Reading a minibinder interface on a Legionellales secreted protein

A tyrosine in a loop rich in aromatic side chains marks the site considered here, on a secreted protein from Legionellales. The sequence shown may be one domain of that protein, and its partner is a 77-residue helical minibinder. All structures and binding effects described here are computed, and none has been measured.

Target: MKLKSLLFVCCLGLLTSAFAENRHFHPQANNPTAKAADAKSAAKSAKLPGYCEIEIINSSYDNVRVYGIFDDGTTLTPFNIYRYEGPHYVDLFYYGYCHAGMNLYIDTFSGYRIYSGYTYVNHTVQIVPYLTNKAKVEITAK

Starting binder: VHPFNIDDPERARRVSKFMRELAKNPDDPGLKDRLAATMSPEDREHFLAEADFREEYLRSGGDKEAALAAVERARAQ

Folding the sequences together gives this model.
């Protein structure tokens, strides 16, 4: 009884942590050739000062789920940003150039669509508390 | 001008539209120069840097360092 209950709790906690990724890519950005180049570029990111991403910060008291459509019509794989997580990033480098933005949609776990719009590259999407039980989005250039 | 350091979102949007035209028409060798001729000097400089970066990036099989070096070499002239 005690040993079985302890094992289940530990496994659930570890599995949840193992799948949280904070960087999200277009499928072409992750092809074998692009992935190798991206890894090399990441290792030398301090020497390549450019950014080509959207930053998303959940500063609300609600968990959110992010959806999107890239400029070529490809669907972003949906992902969650739990409250108190660090920033998440959507990389807009694909087909060999930096895209100007993408359509993003953000839902709270409570069931509200709090954002729907074309979001420009190198901007921050900040989700903040709004009214007692809601959240809203503020966009800033970086 | 740096291909990834976009500090002007309106220029980024304008240039990205032209980059998409290049990507859709890979068999038109004069398209880059014709598009560049329609741009302001600042937009043109950014566009040509991104286009040159992309050409080497694709040629090298995704080597961002090689692509950046090619752009920097071209700008030093």

That tyrosine is target Y97, which initially lies against binder M19 and R54. Nearby, target F93 meets binder F4, F53, Y57 and K64, while target Y120, on a strand, meets binder P9 and R13. Each variant is made from and compared with the parent sequence, meaning the best design so far. Substitutions always refer to the binder.

What happens with K64F, which replaces a helix 4 lysine lying against target S41 and F93?

Result: The substitution is predicted to be beneficial and joins the parent sequence. F64 keeps the contact with target F93, plausibly a better partner for a ring than for a charged chain. The binder also shifts: its H2 reaches target Y51 and its E50 hydrogen-bonds to the backbone of target C98, while its R54 and E65 stop packing against target Y97 and K44, respectively.

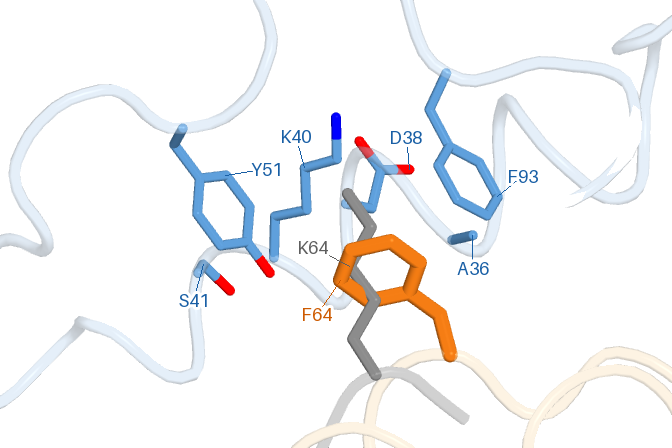
K64F is shown with the old side chain in gray, the new one in orange and target residues, including S41, Y51 and F93, in blue. Dashes in these pictures mark polar contacts in a single prediction; the text follows the consensus of the predictions, so the two can differ.

How does I6Y fare, at a loop position where isoleucine only grazes target N122?

Result: The variant is predicted to bind much worse and is dropped. It cannot be placed reliably on the target, so no contacts explain the loss. The larger ring may be hard to accommodate in this parent's arrangement.

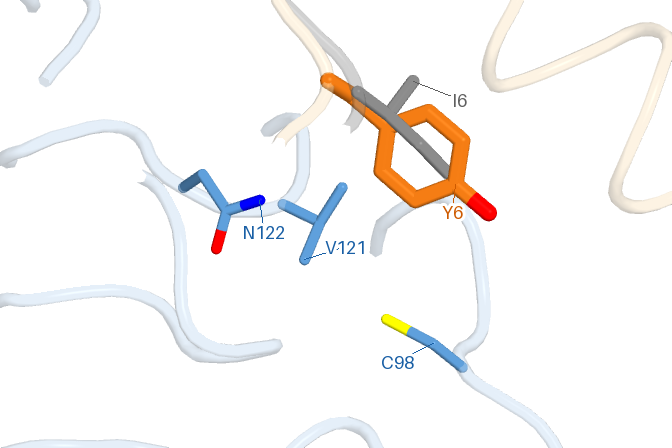
I6Y is overlaid on the parent's pose beside target C98, V121 and N122.

What follows from P9Y/R20A in helix 1, where the proline rests on target Y120 and the arginine brushes target Y97?

Result: The pair underperforms badly in silico and is set aside. No dependable binding arrangement emerges. Losing the compact fit of proline against an aromatic ring could matter, but the two effects cannot be separated.

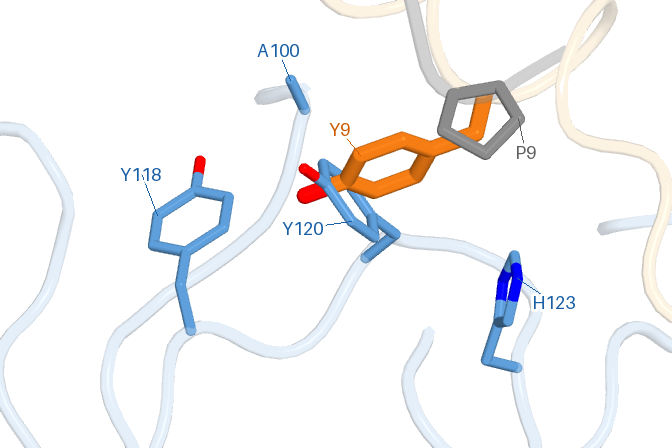
P9Y is superimposed on the parent's pose near target Y118, Y120 and H123.

What does S16A do, removing the hydroxyl from a helix 1 serine that sits against target A100?

Result: This small change is predicted to be strongly deleterious, and serine stays. The binder's placement becomes uncertain. Since alanine generally suits helices, a lost polar interaction is a likelier cause than a disrupted helix.

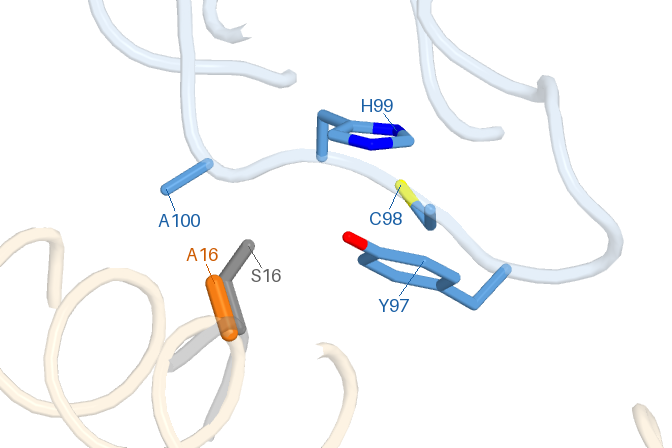
S16A is laid over the parent's pose alongside target Y97, C98, H99 and A100.

What is the effect of F64G, which removes the ring that contacts target F93?

Result: The modelled interaction gets much weaker, and the variant is not kept. There is no reliable pose to inspect. This parent may depend on the aromatic contact, or may tolerate a flexible glycine in helix 4 poorly.

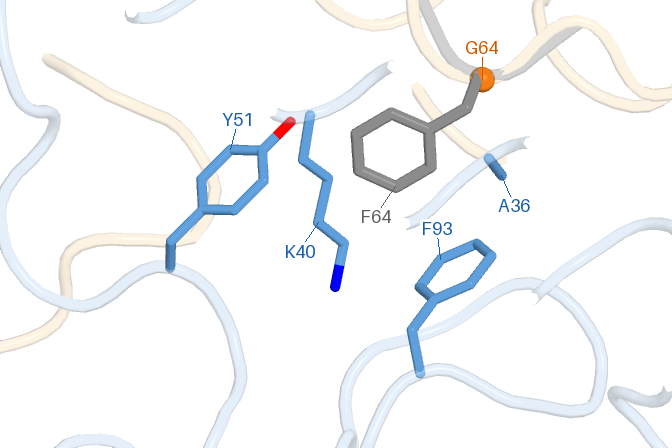
F64G is mapped onto the parent's pose near target Y51 and F93.

How does R20L/F64G behave, removing that same contact with target F93 while also replacing the arginine that skims target Y97?

Result: The variant outperforms its parent by a wide margin in silico, and both substitutions are carried forward. L20 lies against target D72 and Y95, and its backbone hydrogen-bonds to target Y97, while G64 lightly touches target K47. In the shifted pose, binder F4 gains target L48 and P49, and the binder S16 backbone bonds to target Y97. The contacts of binder H2 with target Y51 and binder E50 with target C98 disappear.

Only R20L separates this variant from the preceding one, so leucine earns the credit in the glycine background. It probably fits against the tyrosine-rich loop better than a long, charged arginine. Whether glycine itself helps is unknown.

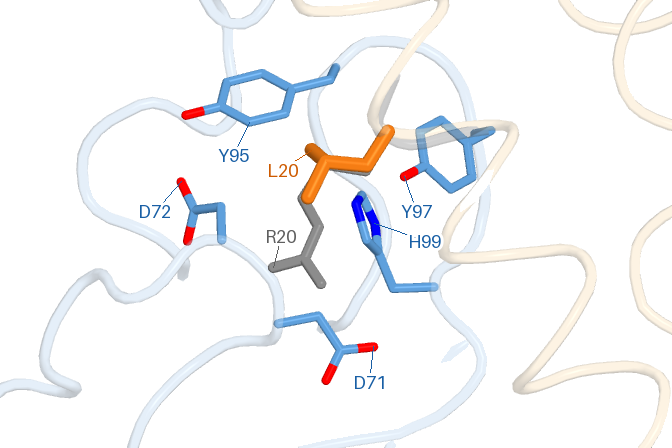
R20L is shown with the old binder overlaid on the new pose, near target D72, Y95 and Y97.

What comes of P9M, exchanging the proline on target Y120 for a longer, flexible side chain?

Result: Predicted binding is much worse, so proline remains. M9 still meets target Y120 and adds target H123, but the binder moves, and its L58, E65 and L68 lose target P32, K47 and P49, respectively. The local gain seems to cost packing elsewhere.

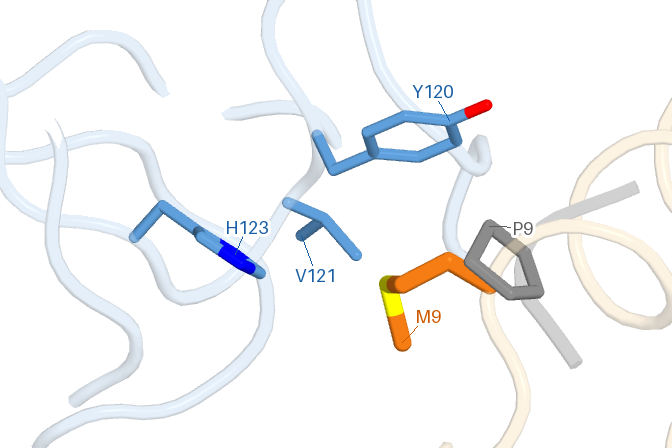
P9M appears beside target Y120, V121 and H123.

Binder S16 now hydrogen-bonds to target Y97 and A100, and binder Y57 in helix 3 contacts target A46, F93 and G96. What happens with S16D/Y57R?

Result: The combination is predicted to be highly deleterious and is discarded. It yields no trustworthy pose. Both substitutions bring charge into closely packed places, and either could be responsible.

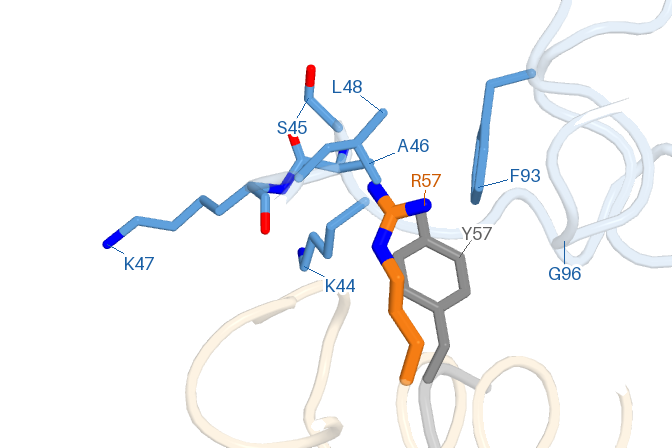
Y57R is overlaid on the parent's pose among target residues including A46, F93 and G96.

What about S16E/G64K, which changes the same hydrogen-bonding serine and returns lysine to a position just touching target K47?

Result: The modelled interaction gets far weaker, and the parent stands. The complex is too uncertain to assign contacts. Glutamate may be too large or too charged for the serine's place, though a cost from lysine cannot be excluded.

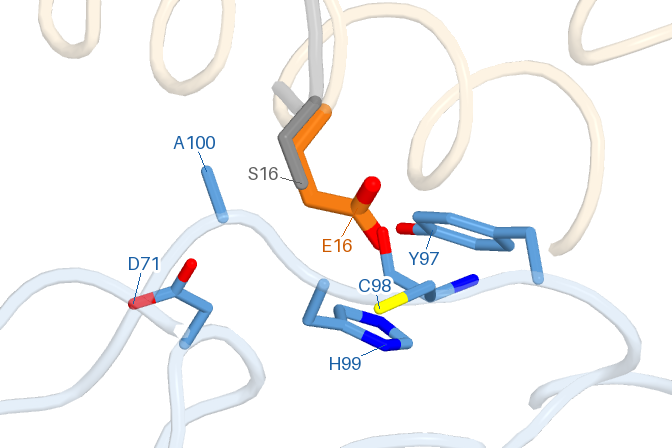
S16E is superimposed on the parent's pose near target D71, Y97 and A100.

How does E10M/G62R fare, given that the helix 1 glutamate hydrogen-bonds to target Y120 and the loop glycine grazes target A46 and K47?

Result: It underperforms in silico and is not retained. M10 has no persistent partner, and R62 only brushes target A29, S45 and A46. The pose changes, taking binder F4 away from target L48, P49 and F93. The missing hydrogen bond and the lost packing may both contribute.

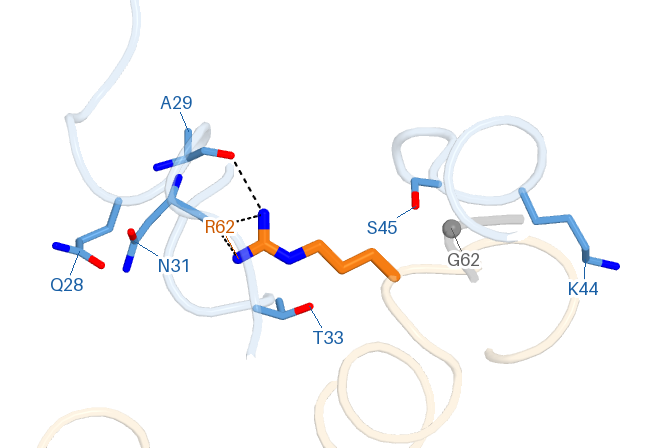
G62R is drawn with nearby target residues, including A29, K44 and S45.

What does K24R/P26I do, where the helix 1 lysine has glancing contact with target A34 and K35 and the loop proline rests against target T33 and K35?

Result: The variant is predicted to bind far worse and is left behind. R24 forms a salt bridge with target E55, outside the parent's site, while I26 finds no lasting contact. Binder F4 loses target P49 and F93, and binder R13 no longer packs against target Y120. The new salt bridge apparently cannot repay what the displaced binder gives up.

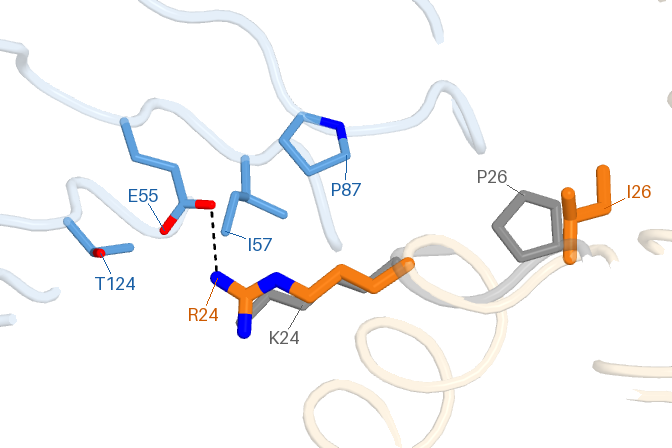
K24R/P26I is shown with the old binder laid over the new pose, near target E55, I57, P87 and T124.

What is the effect of S16H alone, placing a ring where serine bonds to target Y97 and A100?

Result: It is predicted to be severely deleterious, and serine is again retained. No convincing placement is found. Together with the alanine result, this suggests that the position needs both small size and a hydroxyl, a reading that also fits the two acidic variants.

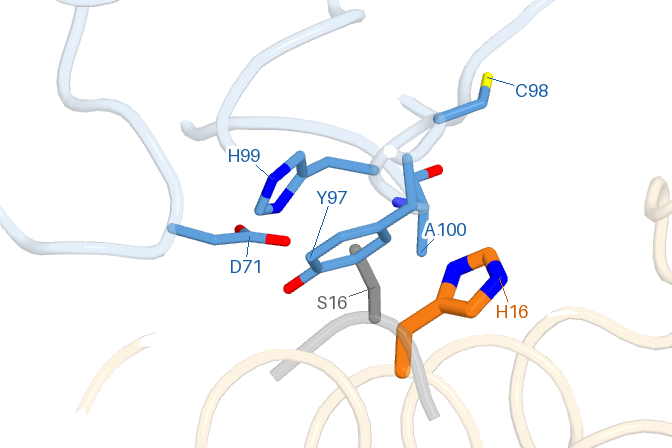
S16H appears with target D71, Y97, C98, H99 and A100.

Binder F4, in a loop, nestles among target L48, P49, C52, F93 and C98, while binder G62 skims target A46 and K47. What follows from F4M/G62D?

Result: The modelled interaction gets weaker, and neither substitution is kept. M4 contacts target V121 instead, and D62 has no stable partner. As the binder shifts, its S16 gains packing against target A100, but its E65 and L68 lose target K47 and P49. Methionine probably fills the hydrophobic patch less well than a ring, although aspartate may share the blame.

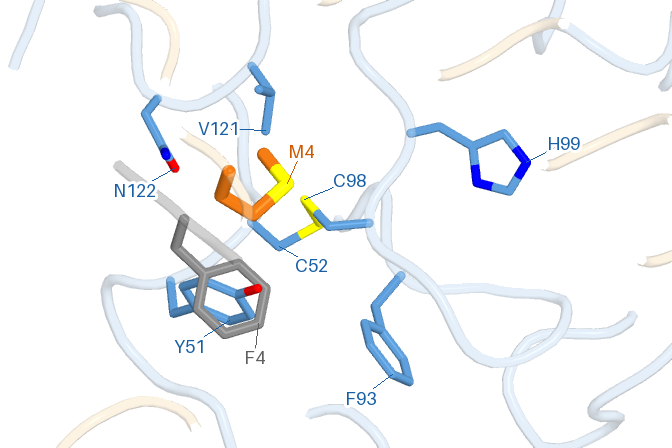
F4M is shown among target residues including C52, F93, C98 and V121.

How does I6Y/G62A behave, with the isoleucine now lying against target V121 and the glycine still at the edge of target A46 and K47?

Result: The pair is predicted to bind better and becomes the parent sequence. Y6 keeps target V121 and adds target C98, while A62 makes no consistent target contact. Broader packing by tyrosine is a plausible reason, but alanine could also help by restraining its loop. I6Y alone is strongly unfavorable in an earlier parent, so its effect appears to depend on the surrounding sequence.

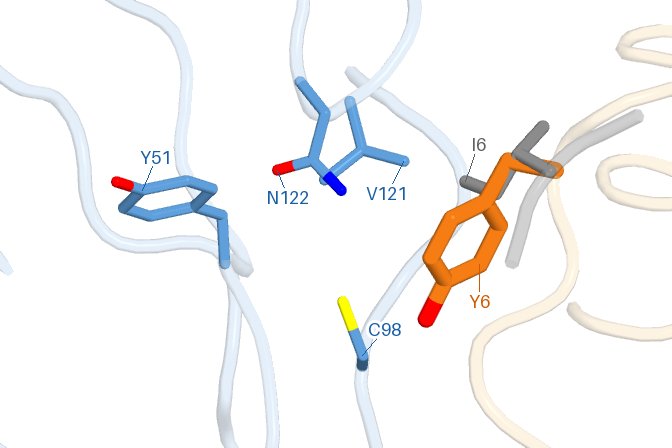
I6Y is drawn beside target Y51, C98, V121 and N122.

What comes of M19W, enlarging the helix 1 side chain that lies on target Y97?

Result: The variant underperforms greatly in silico and is dropped. Its position on the target is unresolved. A rigid, bulky indole may not fit where methionine can bend around the tyrosine.

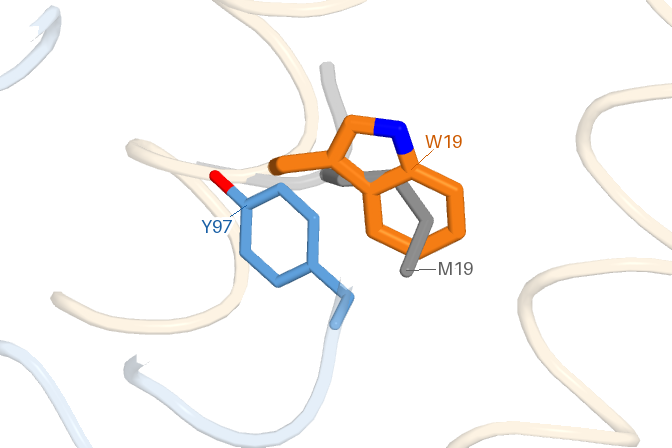
M19W is mapped onto the parent's pose next to target Y97.

What happens with E10Y/D27L, replacing the glutamate that hydrogen-bonds to target Y120 and a loop aspartate that forms a salt bridge with target K35?

Result: The change is predicted to be strongly deleterious, so both acidic residues stay. Y10 makes only marginal contact with target Y120, and L27 has no regular partner. Two polar interactions vanish with little in return, which probably explains the loss without showing which matters more.

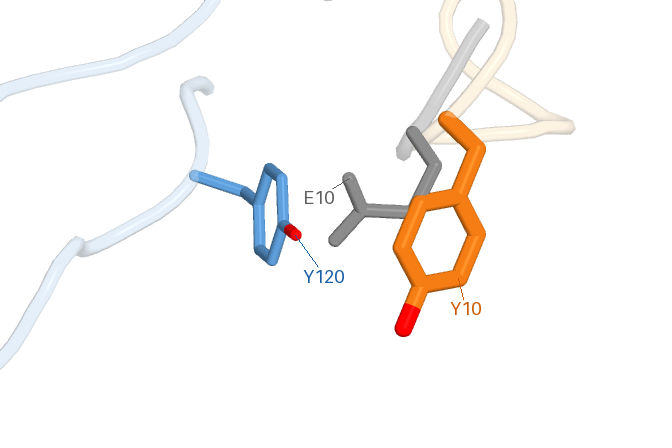
E10Y is shown next to target Y120.

How does M19L/Y57F fare, where the methionine meets target Y97 and the tyrosine meets target F93 and G96?

Result: The modelled interaction gets much weaker, and the parent is unchanged. L19 still contacts target Y97, and F57 keeps both partners and adds target A46. Elsewhere, a backbone hydrogen bond between binder G64 and target K47 is lost. These contacts do not readily explain so large a decline.

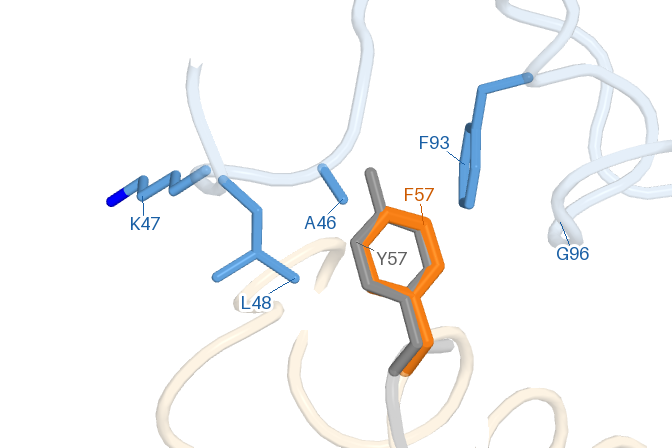
Y57F appears with target A46, K47, L48, F93 and G96.

The best design overall carries I6Y/R20L/G62A/K64G relative to the start. It is predicted to bind far better than the starting binder, and its interface is modelled with confidence.

Final binder: VHPFNYDDPERARRVSKFMLELAKNPDDPGLKDRLAATMSPEDREHFLAEADFREEYLRSGADGEAALAAVERARAQ

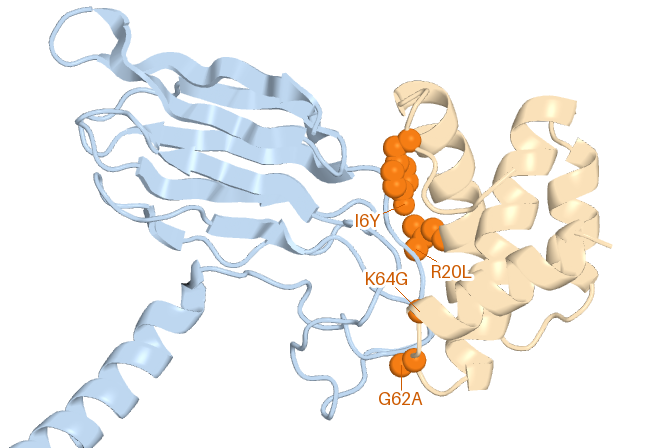
The whole final complex shows the target in pale blue and the binder in pale orange, with side chains that differ from the start as orange spheres.

The predictions favor a binder that surrounds the target's aromatic loop with well-fitted, largely hydrophobic side chains. Binder F4, F53 and Y57 gather around target F93, while binder M19 and L20 cover target Y97 and Y95. Leucine at binder position 20 is the best-supported gain. Alongside it, tyrosine at 6, introduced with alanine at 62, reaches target C98 and V121, and glycine at 64 bonds through its backbone to target K47.

They also favor keeping the binder's small, hydroxyl-bearing S16 by target A100 and its compact P9 on target Y120. Evidence from paired substitutions supports retaining binder P26 against target T33 and K35, and the acidic binder E10 and D27 opposite target Y120 and K35. The changes to avoid are replacing binder S16, adding bulk at binder positions 9 or 19, and gaining one new contact at the expense of packing across the rest of the site.